Designing a minibinder against Brachionus HTATIP2

The target was the oxidoreductase HTATIP2 from Brachionus, possibly a single domain of the protein.

Target sequence: MNPNFVKIEPKSLSVAIVGFTGECGKALAKEILSNDLFSRTLLIGRRKVDFDQEFYKKGEQTIVDFDKLEEYEEVFKNVDVIYCCLGTTRAKAGVDGFRKVDFDYVNNTATVAAKNGCKQFHLVSSSGANKNSSLLYPQVKGLAEEAVNKHGFDKTFIYRPKLLIGTDREESRVGESIFRALTKPFQYIAPTLLTTPIDTLAKAMLTNTFLNNKLSDDKNQLIENSMIFEASEIYEKFIKSDK

Starting minibinder, 94 residues: QSALVRFLADLAREGGSPEEVIELVQALAEAFRAIKDDERVERALDEMRRDFDELVEHGEMSPEEAEEFIRYLRRDYGGDAEAVAEALERYLER

Predicted starting complex, target first:
């Protein structure tokens, strides 16, 4: 064990994955539930999902109305860690719907979590997030980061992955063959500059949950893509091998 | 330039994600600037060109689109990425 880190024992914490049907949420749920990493795992979303794989039965699906999340405070009591994987696109939801999901619902989740004793809040953002951008997507992501950082959790982690890969075709919004042609050269030449494997992101989030750097007092931590890759290596070496 | 924006718009419509296409354009520009090695940049562009030739052969990309995209990336390390993203957003609002 690295002497500068404090390891939290598996099954000592409860977790909620908010937005569990997306690629990030599915990758987290798979790793958490397959390896029994938490004492309790909530899968919070807008609708119930029938999963084929047996390990999902260990998770508790909870349906909420994100417009009225204050009516669901009981759901968030005794949840130590939140992974916020909420997101949509302008194509699916329009401009107003995109702002609603990627900003309002994210902030509503952070608000109810903070009010009910959540210790760690993890937000999946994006590289290039910038609240001052003239572009819709970077602006909304930047505003969400700012809002989440204001809630005073024991730890807040903001992840800025680059382009996510290793997802299925339904989660990709770019033509698969064109996306591959544009990204493949960089996977050999500079693997951290353009893309982020979805499993790498999930493992990085789990590392930061269970390994606290006892030399840092910073409550708000920004995790850029190179740090995502570094944390994922720690997960394989220290977290998963100790389960 | 207008062929590039049309190509990116078609890609965004078919994939359903203008946000992902904008992020891709910006990330590519940043990645090329970060390499700082002209030989490595040229190798990446050569590999990308070979994959584009296959897409053109299968009708998934026009020769004009492939040529304009490579020229964009080589020019100023994609220094106009934000302008291209803004043009894409305006085009998609039509």
């Amino acid at each position: 064990m690295n002497p500068n880190f404090v390891k939290i024992e598996p099954k000592s914490l409860s977790v909620a994955i908010v937005g569990f049907t997306g690629e990030c949420g599915k990758a987290l749920a798979k790793e958490i539930l397959s390896n029994d990493l938490f004492s309790r795992t909530l899968l919070i979303g807008r609708r119930k999902v029938d999963f084929d794989q047996e390990f999902y039965k260990k998770g508790e699906q909870t349906i909420v109305d994100f417009d009225k999340l204050e009516e669901y405070e009981e759901v968030f009591k005794n949840v130590d860690v939140i992974y916020c994987c909420l997101g949509t696109t302008r194509a699916k939801a329009g401009v107003d719907g995109f702002r609603k999901v990627d900003f309002d619902y994210v902030n509503n989740t952070a608000t109810v979590a903070a009010k009910n004793g959540c210790k760690q809040f993890h937000l999946v953002s994006s590289s290039g997030a910038n609240k001052n951008s003239s572009l819709l997507y970077p602006q909304v992501k930047g505003l969400a980061e700012e809002a989440v950082n204001k809630h005073g959790f024991d730890k807040t982690f903001i992840y800025r992955p680059k382009l996510l890969i290793g997802t299925d075709r339904e989660e990709s919004r770019v033509g698969e063959s064109i996306f591959r042609a544009l990204t493949k050269p960089f996977q050999y030449i500079a693997p951290t500059l353009l893309t982020t494997p979805i499993d790498t992101l999930a493992k990085a989030m789990l590392t930061n949950t269970f390994l606290n750097n006892k030399l840092s007092d910073d409550k708000n931590q920004l995790i850029e893509n190179s740090m995502i890759f570094e944390a994922s290596e720690i997960y394989e070496k220290f977290i998963k091998s100790d389960k | 330039q207008s062929a590039l924006v049309r190509f990116l718009a078609d890609l965004a419509r078919e994939g359903g994600s203008p946000e992902e296409v904008i992020e891709l354009v910006q990330a590519l520009a940043e990645a090329f600037r970060a390499i700082k090695d002209d030989e490595r940049v040229e190798r990446a562009l050569d590999e990308m060109r070979r994959d584009f030739d296959e897409l053109v052969e299968h009708g998934e990309m026009s020769p004009e689109e492939a040529e304009e995209f490579i020229r964009y990336l080589r020019r100023d390390y994609g220094g106009d990425a934000e302008a291209v993203a803004e043009a894409l957003e305006r085009y998609l609002e039509r």

The site centered on a largely hydrophobic helical stretch of the target bearing I178, L182, P185, F186 and I189, with L163 and L193 nearby and a flank around R90, L135 and Y137. All structures and binding effects described here, however plausible, were predicted and never measured. Each trial altered the template, meaning the best design so far, and was compared with it. Substitutions always refer to the binder.

Trial 1, A44S, ranked far lower. A44, in the binder's third helix, had only grazed target P185 and I189, and the serine variant could not be docked with confidence. A hydroxyl may be costly beside such nonpolar side chains, which offer it no hydrogen-bond partner.

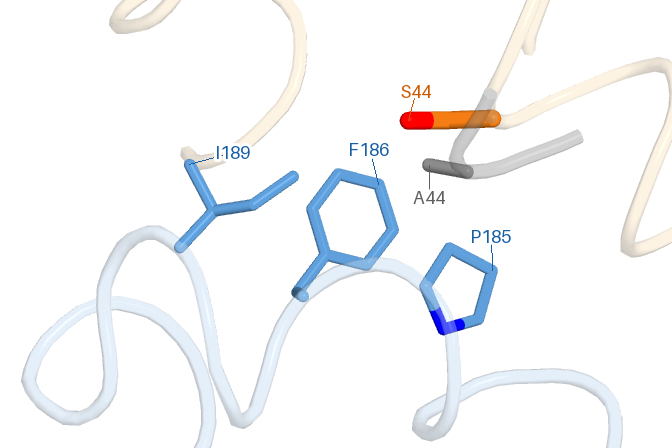
A44S beside target P185, F186 and I189, with the old side chain gray, the new one orange and target residues blue. Here and below, any dashes link polar atoms that lie close in one sampled model; the text goes by what most predictions agree on, which may be fewer bonds.

Trial 2 combined L24N and I35F, and also ranked far lower. In the template, L24 of helix 2 lay against target L163 and L182, and the loop residue I35 against F186. No reliable complex emerged. A polar amide in a greasy patch or an oversized ring could each have been responsible.

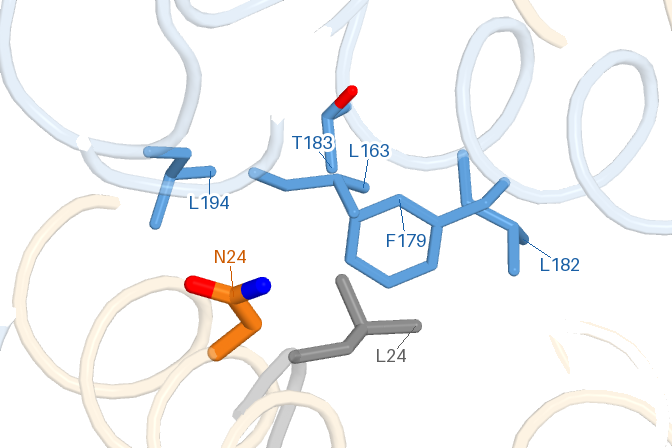
L24N with target L163, F179, L182 and L194.

With E19S and L92Y, trial 3 ranked lower. E19, in helix 2, had rested on target T89, R90 and Y137 and hydrogen-bonded to the R90 backbone, while L92 in helix 5 merely brushed R90. The variant's placement was uncertain. Serine may have lacked the reach or charge for this spot, though the tyrosine could also have interfered.

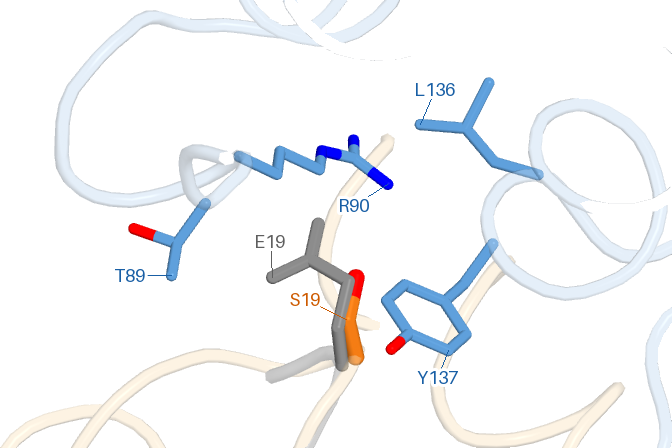
E19S with target T89, R90 and Y137.

Trial 4, E23M with A27N, ranked higher and became the template. Both lie in helix 2. Methionine gave up the glutamate's hydrogen bond to target S126 and lay along K162 and L163, while position 27 moved its contact from L163 to K162. Binder L11 and V21 picked up target F179, although L24 lost L163 and L28 lost L182. The gain may have come from this wider repacking, and neither substitution could be credited alone.

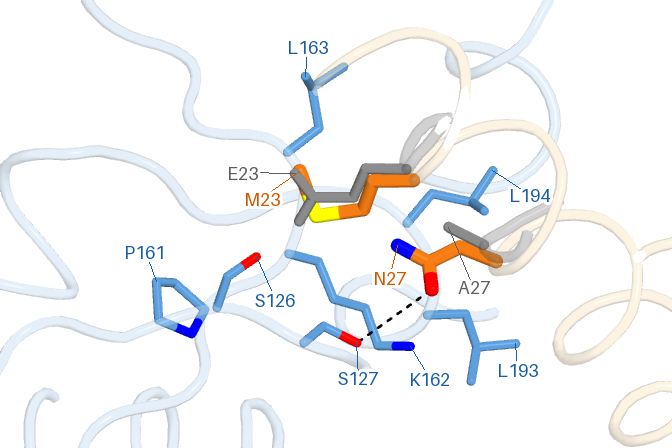
E23M and A27N with target S126, K162 and L163.

E60L and E82K followed in trial 5, which ranked lower. The loop residue E60 traded its hydrogen bond to target S177 for a nonpolar contact with V174, and binder L55 lost S177 too. Position 82, in helix 5, was marginal with either side chain, so the lost hydrogen bond seemed the likelier cause.

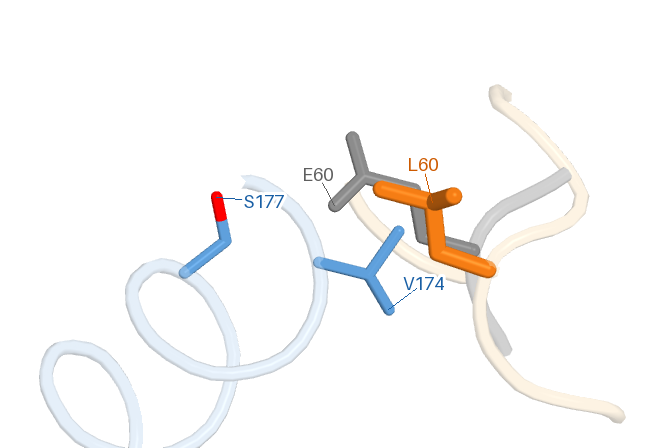
E60L with target V174 and S177.

Trial 6 made E14K and E47A, leaving the rank about the same. Position 14, in helix 1, touched target V174 with either charge. In helix 3, alanine at 47 kept the contact with P185, but the salt bridges from both E47 and D51 to target K184 disappeared. Those ion pairs apparently contributed little. The template was kept, as after every tie.

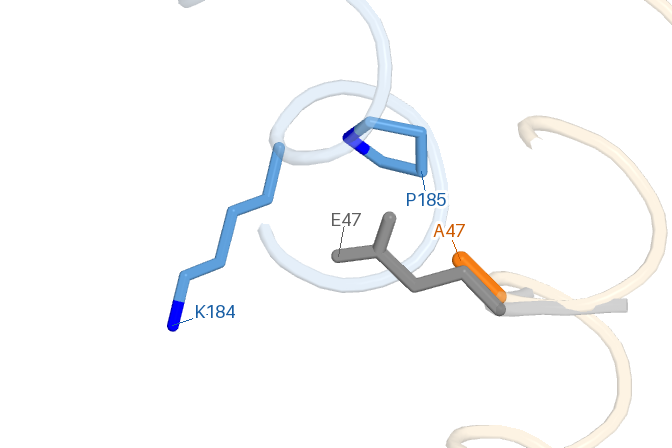
E47A with target K184 and P185.

The rank held roughly level in trial 7, A44G with L55I. Glycine loosened the contact with target P185, and isoleucine, further along helix 3, kept I178 but lost S177. Since position 44 could apparently do without a side chain, the earlier serine had probably suffered from its polarity.

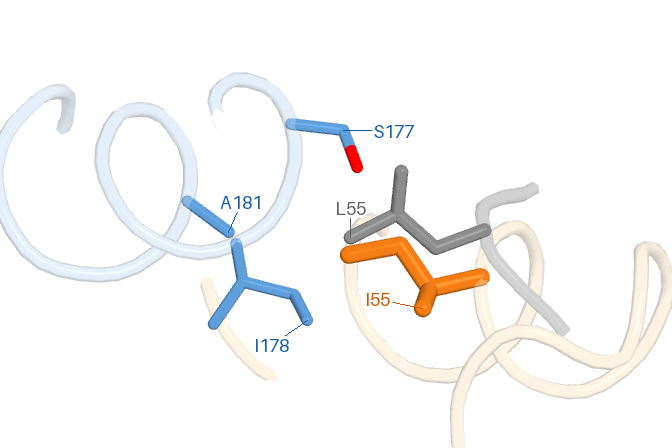
L55I with target S177, I178 and A181.

Trial 8 paired E47Q with F52A and ranked lower. Glutamine kept target P185 and lost the K184 salt bridge, much as alanine had done without penalty. That pointed toward F52, in helix 3, whose ring had covered A181 and L182 and whose replacement made no lasting contact. Binder L11 and V21 also lost target F179, suggesting that the ring supported neighboring packing.

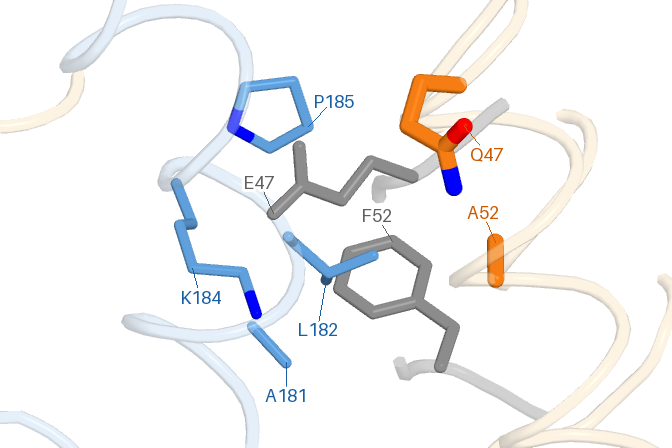
E47Q and F52A with target A181, L182, K184 and P185.

A44L, alone in trial 9, ranked higher and was carried forward. Where alanine had reached only target P185, leucine spanned P185, F186 and I189. Binder E19 also gained a salt bridge to R90, while I35 left F186. Position 44 thus appeared to face a hydrophobic hollow that tolerated being empty, disfavored a hydroxyl and rewarded a larger nonpolar side chain.

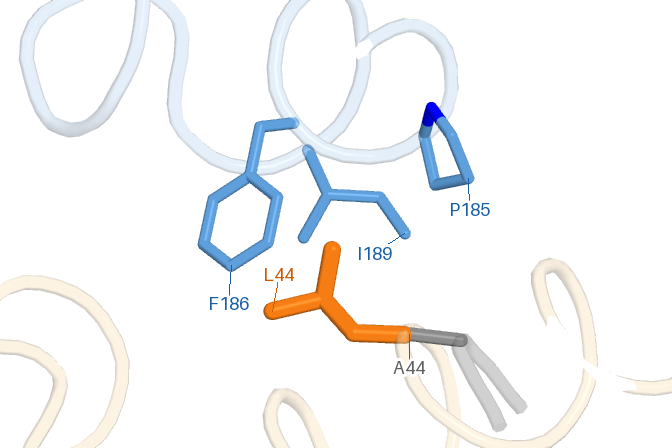
A44L with target P185, F186 and I189.

In trial 10, M23K and A85R left the rank essentially unchanged. M23 had touched target S126, Y137, K162 and L163; lysine kept L163 and hydrogen-bonded to S126. In helix 5, arginine at 85 met L135 as alanine had. Both long side chains can pack with their stems while leaving the charge exposed, which may explain the tolerance.

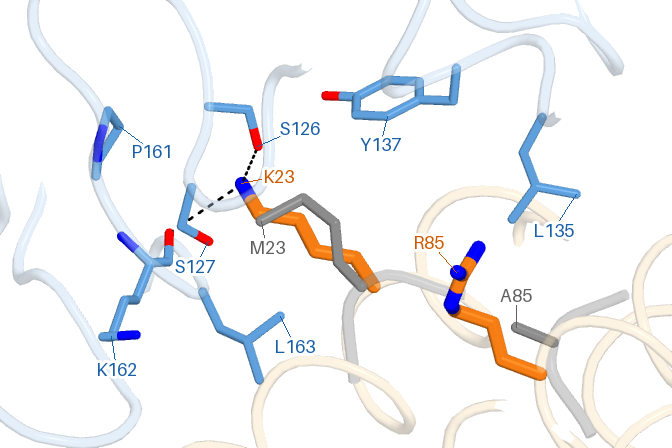
M23K and A85R with target S126, L135, Y137, K162 and L163.

Trial 11 introduced S17D and E19D and ranked higher, giving a new template. D17, in the loop before helix 2, only skimmed target T89. D19 retained the R90 salt bridge and the Y137 contact but let go of T89 and the R90 backbone. Binder P18 gained R90, I22 gained L135, and M23 shifted from S126, K162 and L163 toward P138. The shorter acid may have let the helix settle differently, or D17 may have stabilized its first turn.

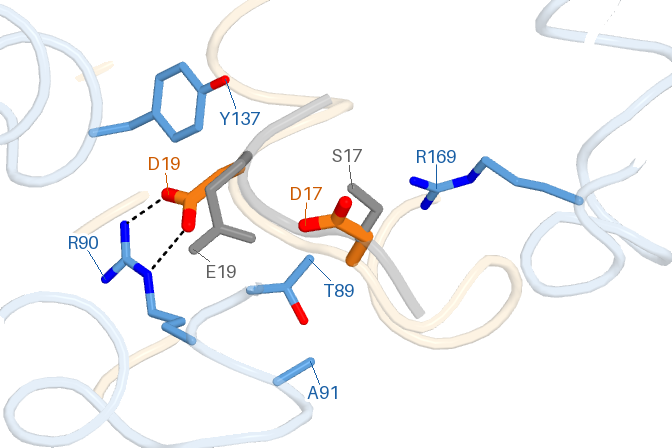
S17D and E19D with target T89, R90, Y137 and R169.

N27H made no real difference to the rank in trial 12. By then N27 was only loosely near the target, and histidine reached S127 and L163. The added contact brought no predicted benefit, suggesting that this position carried little of the interface.

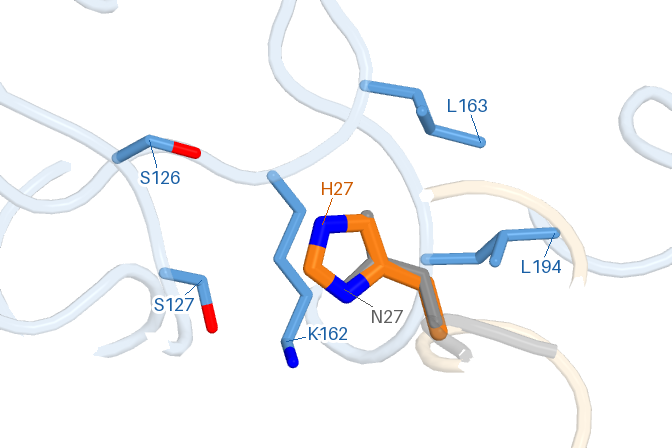
N27H with target S127, K162 and L163.

Trial 13, A31M with R43I, ranked far lower. Methionine, in helix 2, touched the same target residues as alanine had: F186, L193 and L194. In helix 3, position 43 lost a faint contact with I189. Further away, binder E20 lost F179, I22 lost L135 and M23 lost Y137. Extra bulk at a snug position may have displaced helix 2, but the contacts did not fully explain so large a drop, and R43I could have contributed.

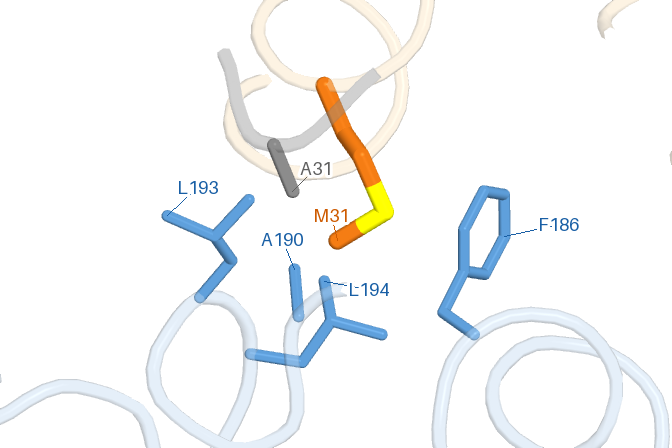
A31M with target F186, L193 and L194.

G15N and D51N together ranked higher in trial 14 and entered the template. G15, in helix 1, had made no stable contact, whereas asparagine hydrogen-bonded to target R169 and lay against F179. N51 kept the contact with A181 and added a hydrogen bond to its backbone, plausibly because an amide can donate to a carbonyl where a carboxylate cannot. Either new bond could have driven the gain.

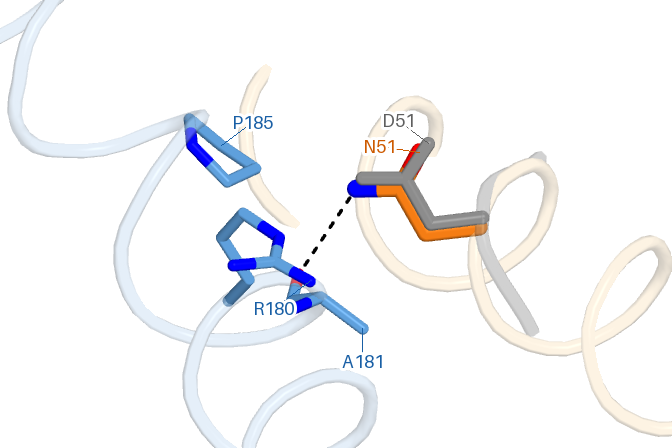
D51N with target R180, A181 and P185.

Trial 15, R40L with L55I, ranked about level with the template. In helix 3, position 40 exchanged a hydrogen bond to the backbone of target I189 for nonpolar packing on that residue, apparently an even trade. I55 retained S177 and I178, again suggesting that either aliphatic side chain served.

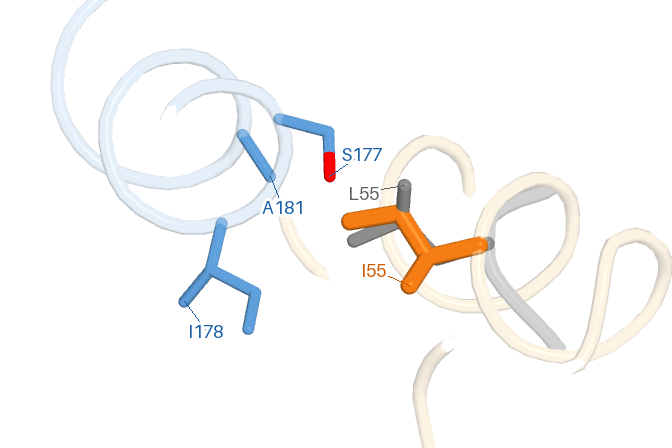
L55I with target S177, I178 and A181.

L28Y ranked lower in trial 16. In helix 2, tyrosine kept the leucine's contacts with target L182 and L194, added F186 and hydrogen-bonded to the L182 backbone. However, binder M48 lost F186 and F52 lost A181. The ring probably crowded its neighbors, costing more than its new contacts returned.

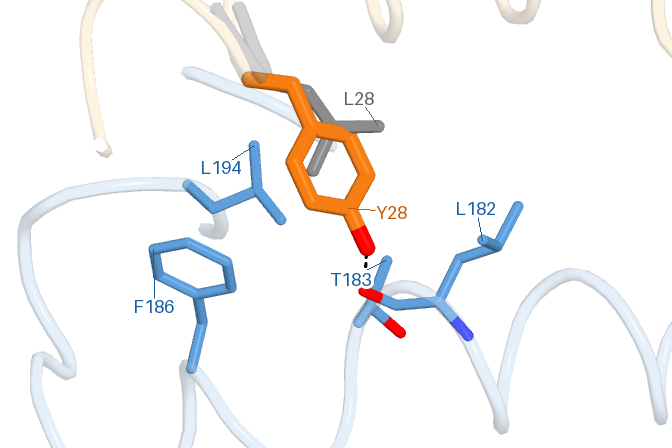
L28Y with target L182, T183, F186 and L194.

The best design was the one from trial 14, carrying G15N, S17D, E19D, E23M, A27N, A44L and D51N. It ranked far higher than the start, and its interface was predicted with confidence.

Final sequence: QSALVRFLADLARENGDPDEVIMLVQNLAEAFRAIKDDERVERLLDEMRRNFDELVEHGEMSPEEAEEFIRYLRRDYGGDAEAVAEALERYLER

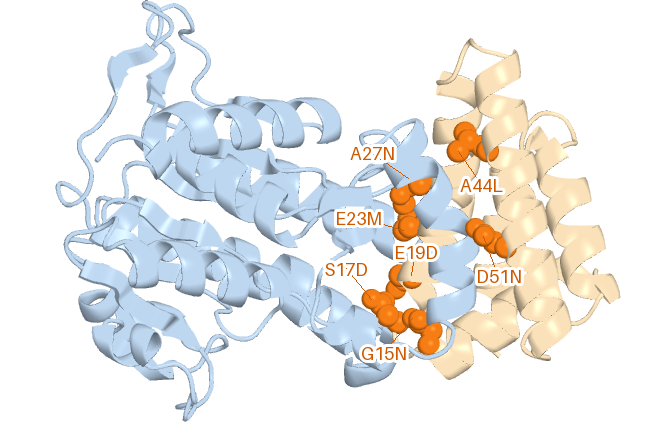
The final complex, with the target pale blue, the binder pale orange and side chains that differ from the start as orange spheres.

Overall, the predictions favored a closely fitted hydrophobic surface over the target stretch from I178 to L194. Binder F7, L11 and L55 covered I178; L11, V21 and L24 covered F179; and L28, M48 and F52 gathered around L182. Leucine at 44, against P185, F186 and I189, was the one gain traced to a single substitution. Leucine was preferred to tyrosine at 28, and paired substitutions suggested keeping a hydrophobe at 24, a small residue at 31 and a ring at 52.

Around that core, the predictions favored an acid at 19 facing target R90, in the best design alongside D17, amides at 15 and 51 for R169 and the A181 backbone, and glutamate at 60 for S177. Positions 14, 23, 27, 40, 47, 55 and 85 tolerated the alternatives tried, and salt bridges to K184 appeared dispensable. The models argued against polar groups in the hydrophobic patch, hollowing out its large side chains, and adding bulk where the fit was already close.